Variants of a minibinder against nucleoside-triphosphatase THEP1

The binder covers a patch of strands, loops and a short stretch of helix on the nucleoside-triphosphatase THEP1 from Eubacteriales. Aliphatic and aromatic side chains share this surface with several acidic residues and some lysines. The binder is 63 residues long and meets the patch with its second and third helices.

Target sequence: MVCKNIFLTGKINVGKSTAISKFLEGYLHESGIITGFKTKPFYESGALKGYYIESQIPGDNTTILENVVGINGDFGKGQCCYGIPEVFEKRGVEILRHSLEIPNSIILMDELGFFEKDTIKFKEQVHKALYSDHRILGVLKEKRNPFLDSIATRADVKVIVVTLENRDSIVDEINKYWE

Starting binder sequence: DEKRRAFRAGIAELRRMLREPENIDPDRVDEVQRVVYGAAQTLAERREFFDVMIAIVAALARQ

Backbone model:
């Protein structure tokens, strides 16, 4: 199998983050280098305020307020999540460009989905990274859009659907694709 | 300077939208927030932008 780009997808809370963490722990134990980004929640006073992208590049510090990609309202009625695509256009692009300069690194893209929908440079940078010689491990949001479909349908991309039944074997499956 | 003025003007416009939260235009929010984000130069300005946008998002959700 010659797919250097692996993306996990599946329902929320099915175990995608756990599988990613388990694989990356083993890779780091073997002195591997991880780059790219991870989307993380940002809380204030116990309330979810939004999401930011954390750079995974060694030595690259993340200031939360400079990297907020989504704003979540704390409402008593329906909640709304508003994307700030400029963060992906500037910091997302910067992180991916820097990641491509670090040889033999696995580039993490966790998660691609909603907040980047109105980007141009970031979407182009994602595909540039997919065309590179770097292995990419990422997460695609289950609800698709044209950008996610453009990734998922590539011949050099493998999409693994994570379920309750297979979640404990995901690390082995990734290793089989990359061995 | 020019960025500080653009930041202040954009924040003021976002706050004016909150006076009539049922009438906020999402396309105008997108236009204004791009200017405000690009103009912010300090963590205090980033903080103010984030707080205003939380209020805007709350208002949009109630529509």
């Amino acid at each position: 199998m010659v797919c250097k780009n692996i993306f996990l997808t599946g329902k929320i809370n099915v175990g995608k983050s756990t599988a990613i963490s388990k694989f990356l722990e083993g890779y780091l134990h073997e002195s591997g280098i991880i780059t790219g980004f991870k989307t993380k929640p940002f809380y204030e006073s116990g309330a979810l305020k939004g999401y930011y992208i954390e750079s995974q590049i060694p030595g690259d510090n993340t200031t939360i307020l400079e990297n907020v990609v989504g704003i979540n309202g704390d409402f008593g009625k329906g909640q709304c999540c508003y994307g700030i695509p400029e963060v992906f256009e500037k910091r997302g692009v910067e992180i991916l460009r820097h990641s491509l300069e670090i040889p033999n690194s696995i580039i993490l893209m966790d998660e691609l989905g909603f907040f980047e929908k109105d980007t141009i440079k970031f979407k182009e940078q994602v595909h540039k990274a997919l065309y590179s010689d770097h292995r990419i491990l990422g997460v695609l949001k289950e609800k698709r859009n044209p950008f996610l479909d453009s990734i998922a349908t590539r011949a050099d991309v493998k999409v693994i659907v994570v379920t309750l039944e297979n979640r404990d074997s995901i690390v082995d499956e990734i290793n089989k694709y990359w061995e | 300077d020019e960025k500080r003025r653009a930041f202040r003007a954009g924040i003021a416009e976002l706050r004016r939208m909150l006076r009539e939260p049922e009438n906020i235009d999402p396309d105008r929010v997108d236009e204004v927030q791009r200017v405000v984000y690009g103009a912010a130069q300090t963590l205090a300005e980033r903080r103010e932008f984030f707080d205003v946008m939380i209020a805007i998002v709350a208002a949009l959700a109630r529509q």

All structures and shifts in binding here come from a computational assessment of predicted interfaces, with nothing measured. Each candidate is made from, and compared with, the best design so far, called the reference. Changes are always to the binder.

The first candidate carries Val57→Trp in helix 3, where the valine rests against target Ile71 and Tyr82. The change is predicted to destabilize the complex strongly, and the starting design remains the reference. No reliable binding arrangement emerges. The likely reason is size, since an indole needs far more room than a valine.

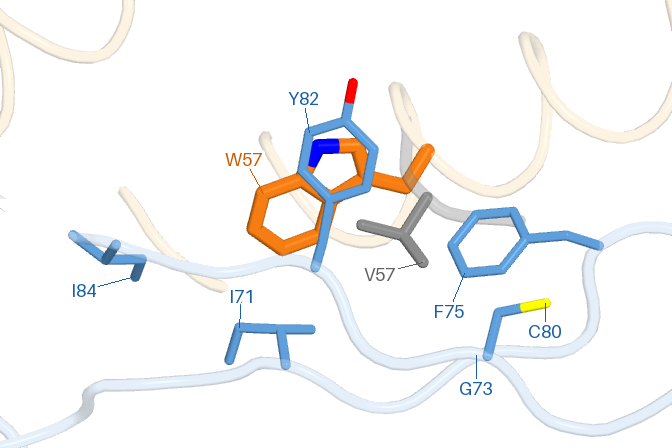
Val57→Trp beside target Ile71, Phe75 and Tyr82, with the old side chain in gray, the new one in orange and target residues in blue. Throughout, dashed lines are the polar contacts of just the one model drawn; the text follows the consensus of the predictions, so the two can differ.

Next comes Ile54→Leu + Ala58→Asn, both in helix 3. Ile54 touches target Ile71, while Ala58 has no consistent partner. The pair is predicted to stabilize the complex greatly, and this candidate becomes the reference. Leu54 keeps the Ile71 contact, and Asn58 lies against target Asp74, hydrogen bonding to its backbone and side chain. Binder Arg46 also gains contact with target Leu65, and binder Phe49 with target Ile84. The new link to the loop may help, as may the shape of leucine, but their effects cannot be separated here.

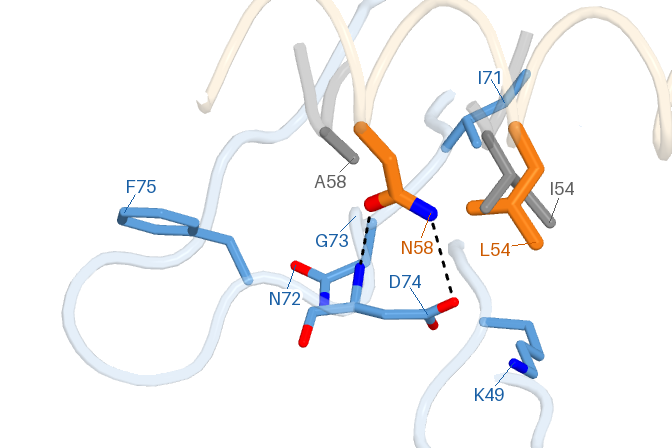
Ile54→Leu + Ala58→Asn with target Lys49 and the stretch from Ile71 to Phe75.

Tyr37→Phe + Asn58→His alters a helix 2 tyrosine that lies on target Glu86 and Val87, along with the asparagine bonded to target Asp74. The combination is predicted to be neutral and is not kept. Phe37 retains the tyrosine's partners and adds target Ile84. His58 leaves Asp74, hydrogen bonds to the backbone of target Asn72 and touches Gly73 and Phe75. One way of holding this loop may be about as good as the other.

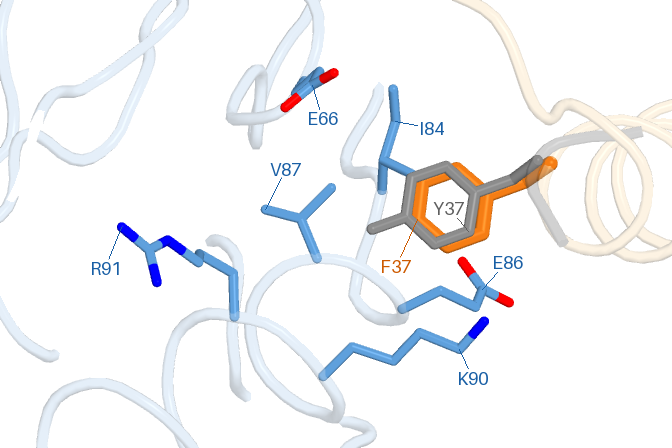
Tyr37→Phe near target Ile84, Glu86, Val87 and Lys90.

In Gln33→Phe + Phe50→Tyr, the helix 2 glutamine starts out touching target Tyr82 and hydrogen bonding to Glu86. The helix 3 phenylalanine sits among target Phe42, Lys49, Leu65, Val68 and Ile71. This candidate is predicted to be strongly deleterious, so the reference stands. Phe33 contacts target Ile84 and Glu86 but cannot make the hydrogen bond. Tyr50 bonds to the backbone of target Lys49 and loses Val68. A hydroxyl may fit poorly in this largely nonpolar pocket, although either change could be responsible.

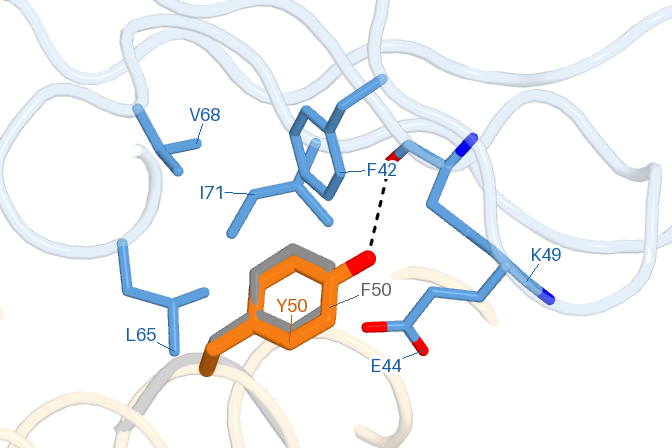
Phe50→Tyr among target Phe42, Lys49, Leu65, Val68 and Ile71.

Arg46→Trp replaces a helix 3 arginine that lies along target Leu65 and Glu66 and forms a salt bridge with the latter. The change is predicted to be beneficial and is carried forward. Trp46 covers the same loop residues without the salt bridge, while binder Gln33 loses its hydrogen bond to target Glu86. A broad ring against the leucine and the carbon portion of the glutamate is probably worth more here than the charge pair.

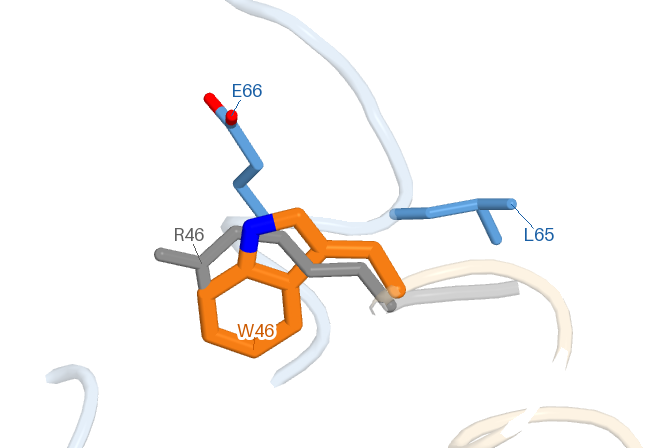
Arg46→Trp against target Leu65 and Glu66.

Phe50→Glu puts an acid in place of the ring surrounded by target Phe42, Lys49, Leu65, Val68 and Ile71. It is predicted to destabilize the complex severely and is dropped. The binder can no longer be placed with confidence. Although target Lys49 is nearby, its charge probably cannot repay the loss of the ring and the cost of stripping water from a carboxylate.

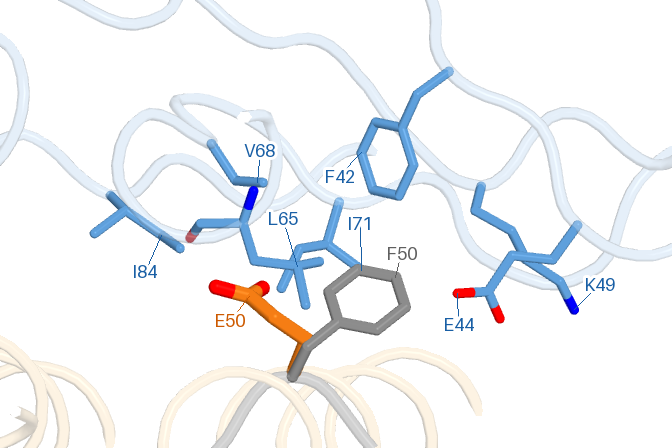
Phe50→Glu with target Phe42, Glu44, Lys49, Leu65, Val68 and Ile71.

Another candidate combines Arg47→Ile + Val57→Tyr in helix 3. Arg47 forms a salt bridge with target Glu44 and touches Leu65, and Val57 meets target Ile71 and Tyr82. The result is predicted to be highly deleterious, leaving the reference unchanged. The modelled complex is too uncertain to yield contacts. Crowding by a large ring at position 57 would agree with the tryptophan result there, but removing the salt bridge may also contribute.

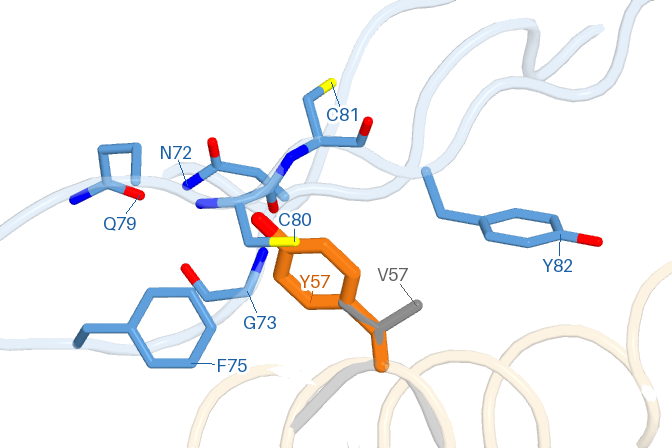
Val57→Tyr overlaid on the reference pose, near target Gly73, Phe75, Cys80 and Tyr82.

Leu54→Asp exchanges the leucine that leans on target Ile71 for a charged residue of similar shape. This is predicted to destabilize the complex, and leucine stays. Asp54 forms a salt bridge with target Lys49 but gives up Ile71. As at position 46, nonpolar contact seems to count for more than an ion pair.

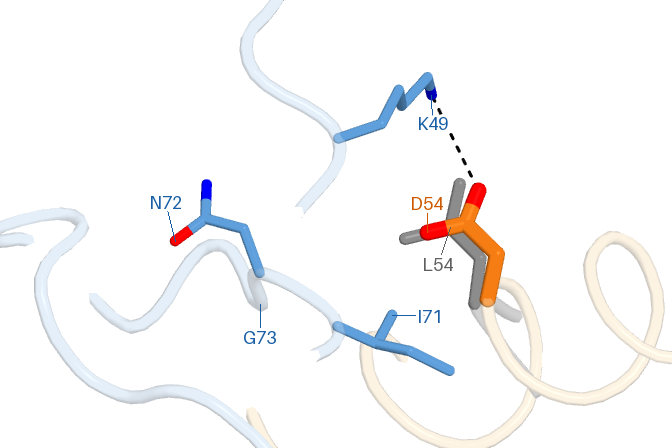
Leu54→Asp near target Lys49, Ile71, Asn72 and Gly73.

With Gln33→Lys + Asn58→Ala, the outgoing residues are a glutamine touching target Tyr82 and an asparagine bonded to the backbone of target Asp74. The predicted effect is neutral, and neither change is retained. Lys33 keeps Tyr82 and adds a salt bridge to target Glu86, whereas Ala58 only grazes target Gly73. A gain at 33 may offset a loss at 58, or both may matter little.

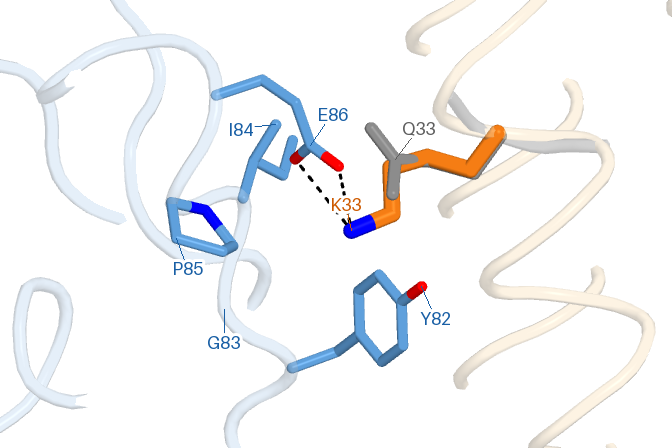
Gln33→Lys beside the target segment from Tyr82 to Glu86.

Arg34→Lys + Met53→Leu involves a helix 2 arginine salt-bridged to target Glu86 and a helix 3 methionine lying across target Ile71 and Tyr82. Together they are predicted to leave stability about the same, so the reference holds. Lys34 still touches Glu86, without the salt bridge. Leu53 keeps the methionine's partners and reaches target Ile84, which suggests that another sizeable nonpolar side chain can fill this space.

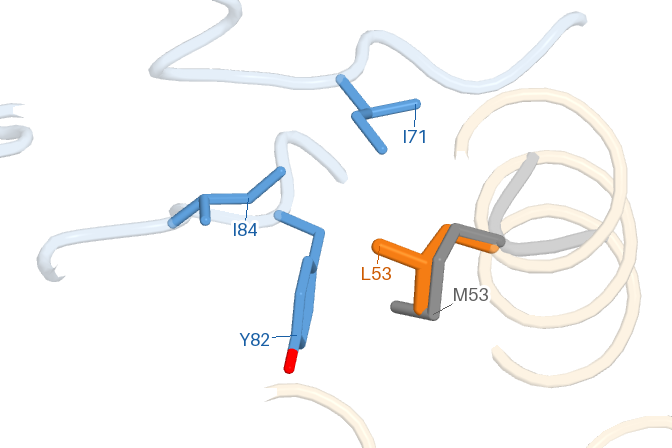
Met53→Leu with target Ile71, Tyr82 and Ile84.

Met53→Ala shortens that same side chain over target Ile71 and Tyr82 to a methyl group. A large destabilization is predicted, and methionine is retained. The prediction gives no dependable placement for the binder. Alanine presumably leaves empty a hydrophobic space that methionine and leucine both occupy.

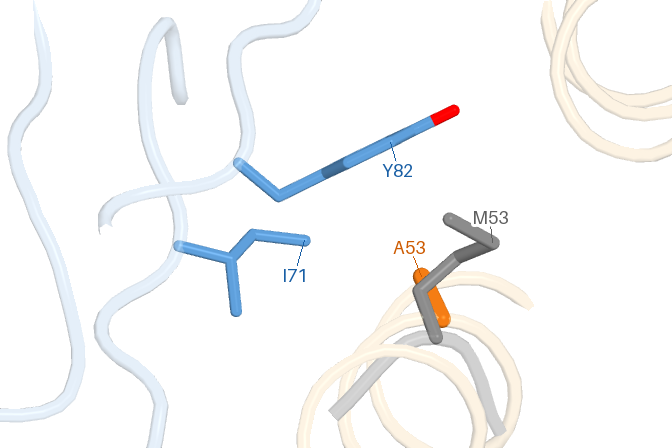
Met53→Ala facing target Ile71 and Tyr82.

Trp46→Tyr swaps the ring covering target Leu65 and Glu66 for a smaller one. The change is predicted to be neutral, and the reference keeps tryptophan. Tyr46 covers the same residues, and binder Tyr37 gains a hydrogen bond to the backbone of target Glu66. Either aromatic face appears to suit this loop.

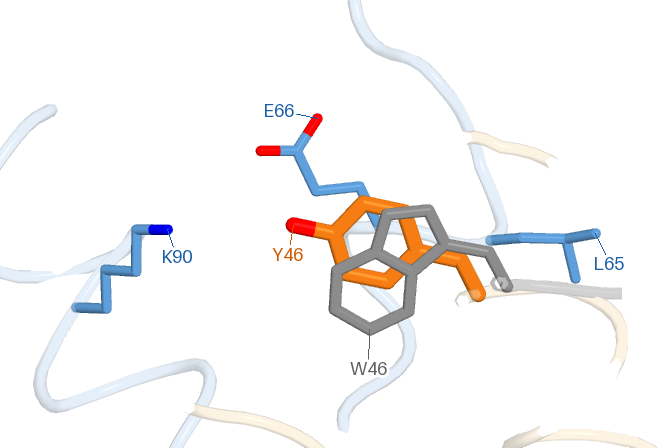
Trp46→Tyr near target Leu65, Glu66 and Lys90.

The next candidate is Gln33→Arg + Leu43→Glu. Gln33 contacts target Tyr82, and Leu43, in helix 3, contacts target Thr63. The pair is predicted to stabilize the complex, and both changes enter the reference. Arg33 lies against target Tyr82 and Ile84, hydrogen bonds to Tyr82 and forms a salt bridge with Glu86. Glu43 makes only marginal contact with Thr63. The contacts point to the arginine, whose length allows packing and charge pairing at once, but neither change is tested alone.

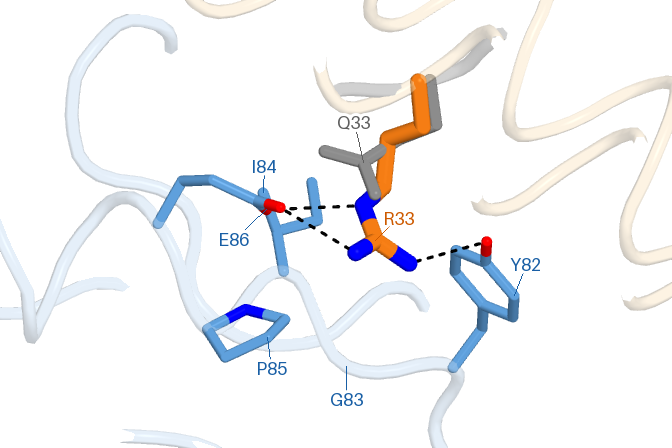
Gln33→Arg alongside target Tyr82, Ile84 and Glu86.

Arg34→His + Arg47→Lys replaces arginines that form salt bridges with target Glu86 and Glu44, respectively. Predicted stability is essentially unchanged, and both arginines stay. His34 hydrogen bonds to Glu86, while Lys47 preserves the bridge to Glu44 and the contact with target Leu65. Each acid still has a polar partner, which may explain the tolerance.

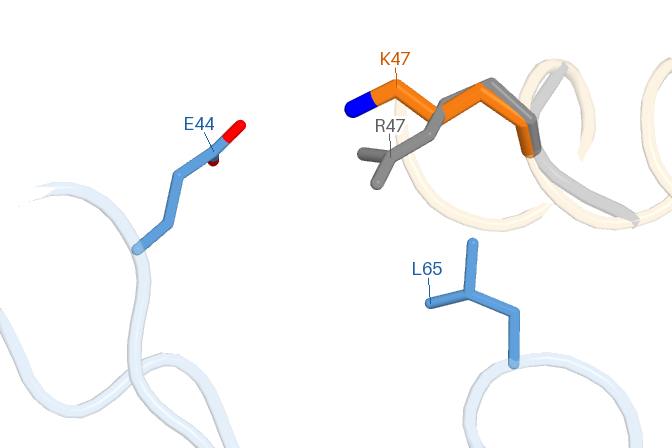
Arg47→Lys with target Glu44 and Leu65.

Phe49→Tyr + Phe50→Gln changes neighbors in helix 3. Binder Phe49 only brushes target Ile84, whereas Phe50 occupies the pocket lined by target Phe42, Lys49, Leu65, Val68 and Ile71. The candidate is predicted to be strongly deleterious and is set aside. It has no trustworthy modelled interface. Loss of the ring at 50 is the likelier cause, given the glutamate result there, though Tyr49 in the binder may share the blame.

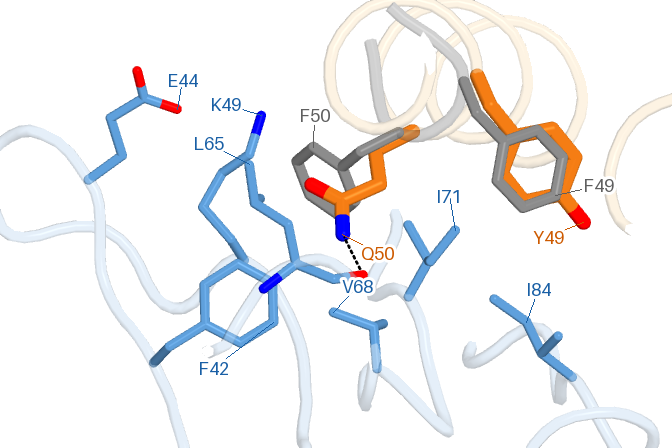
Phe49→Tyr + Phe50→Gln near target Phe42, Leu65, Val68, Ile71 and Ile84.

Asp30→Leu substitutes a nonpolar residue for the helix 2 aspartate that hydrogen bonds to target Tyr82. It is predicted to be neutral and is not adopted. Leu30 scarcely reaches target Glu86, while binder Arg33 loses contact with target Ile84 and binder Ala61 with target Phe75. The contacts do not explain why these losses cost so little.

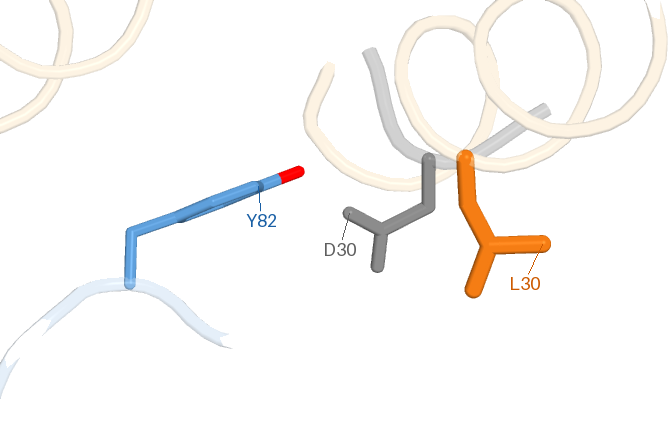
Asp30→Leu next to target Tyr82.

The best design overall carries Gln33→Arg + Leu43→Glu + Arg46→Trp + Ile54→Leu + Ala58→Asn. It is predicted to form a far more stable complex than the starting design, and its interface is modelled with confidence.

Final binder sequence: DEKRRAFRAGIAELRRMLREPENIDPDRVDEVRRVVYGAAQTEAEWREFFDVMLAIVNALARQ

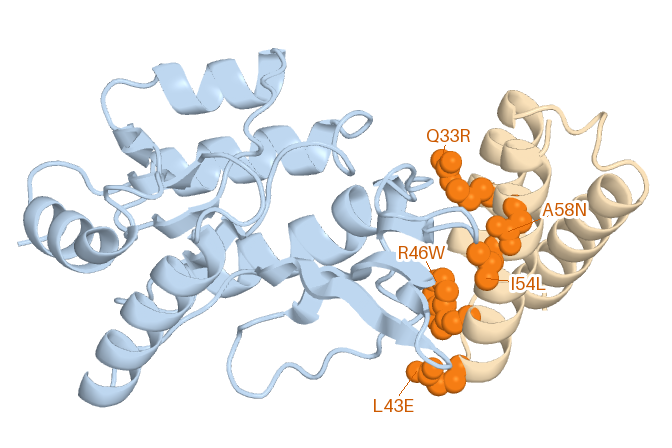
The whole final complex, with the target in pale blue, the binder in pale orange and side chains that differ from the start as orange spheres.

Against this target, the predictions favor a closely fitted hydrophobic face on binder helix 3. They prefer phenylalanine at 50 in the pocket around target Phe42, Leu65, Val68 and Ile71. Methionine or leucine at 53, leucine at 54 and a compact valine at 57 together cover target Ile71 and Tyr82. At 46, tryptophan or tyrosine over target Leu65 and Glu66 is preferred to arginine.

Around that face, the predictions favor polar partners for the target's acids: arginine at 33 toward Glu86, arginine or lysine at 47 toward Glu44, and a hydrogen-bonding residue such as asparagine at 58 by the Asp74 loop. These preferences are less certain because they rest on paired changes. Binder positions 30, 34 and 37 appear tolerant of the replacements tried. The changes to avoid are polar or charged groups at 50, a very small residue at 53, large aromatic rings at 57, and trading the nonpolar contact at 54 for a salt bridge.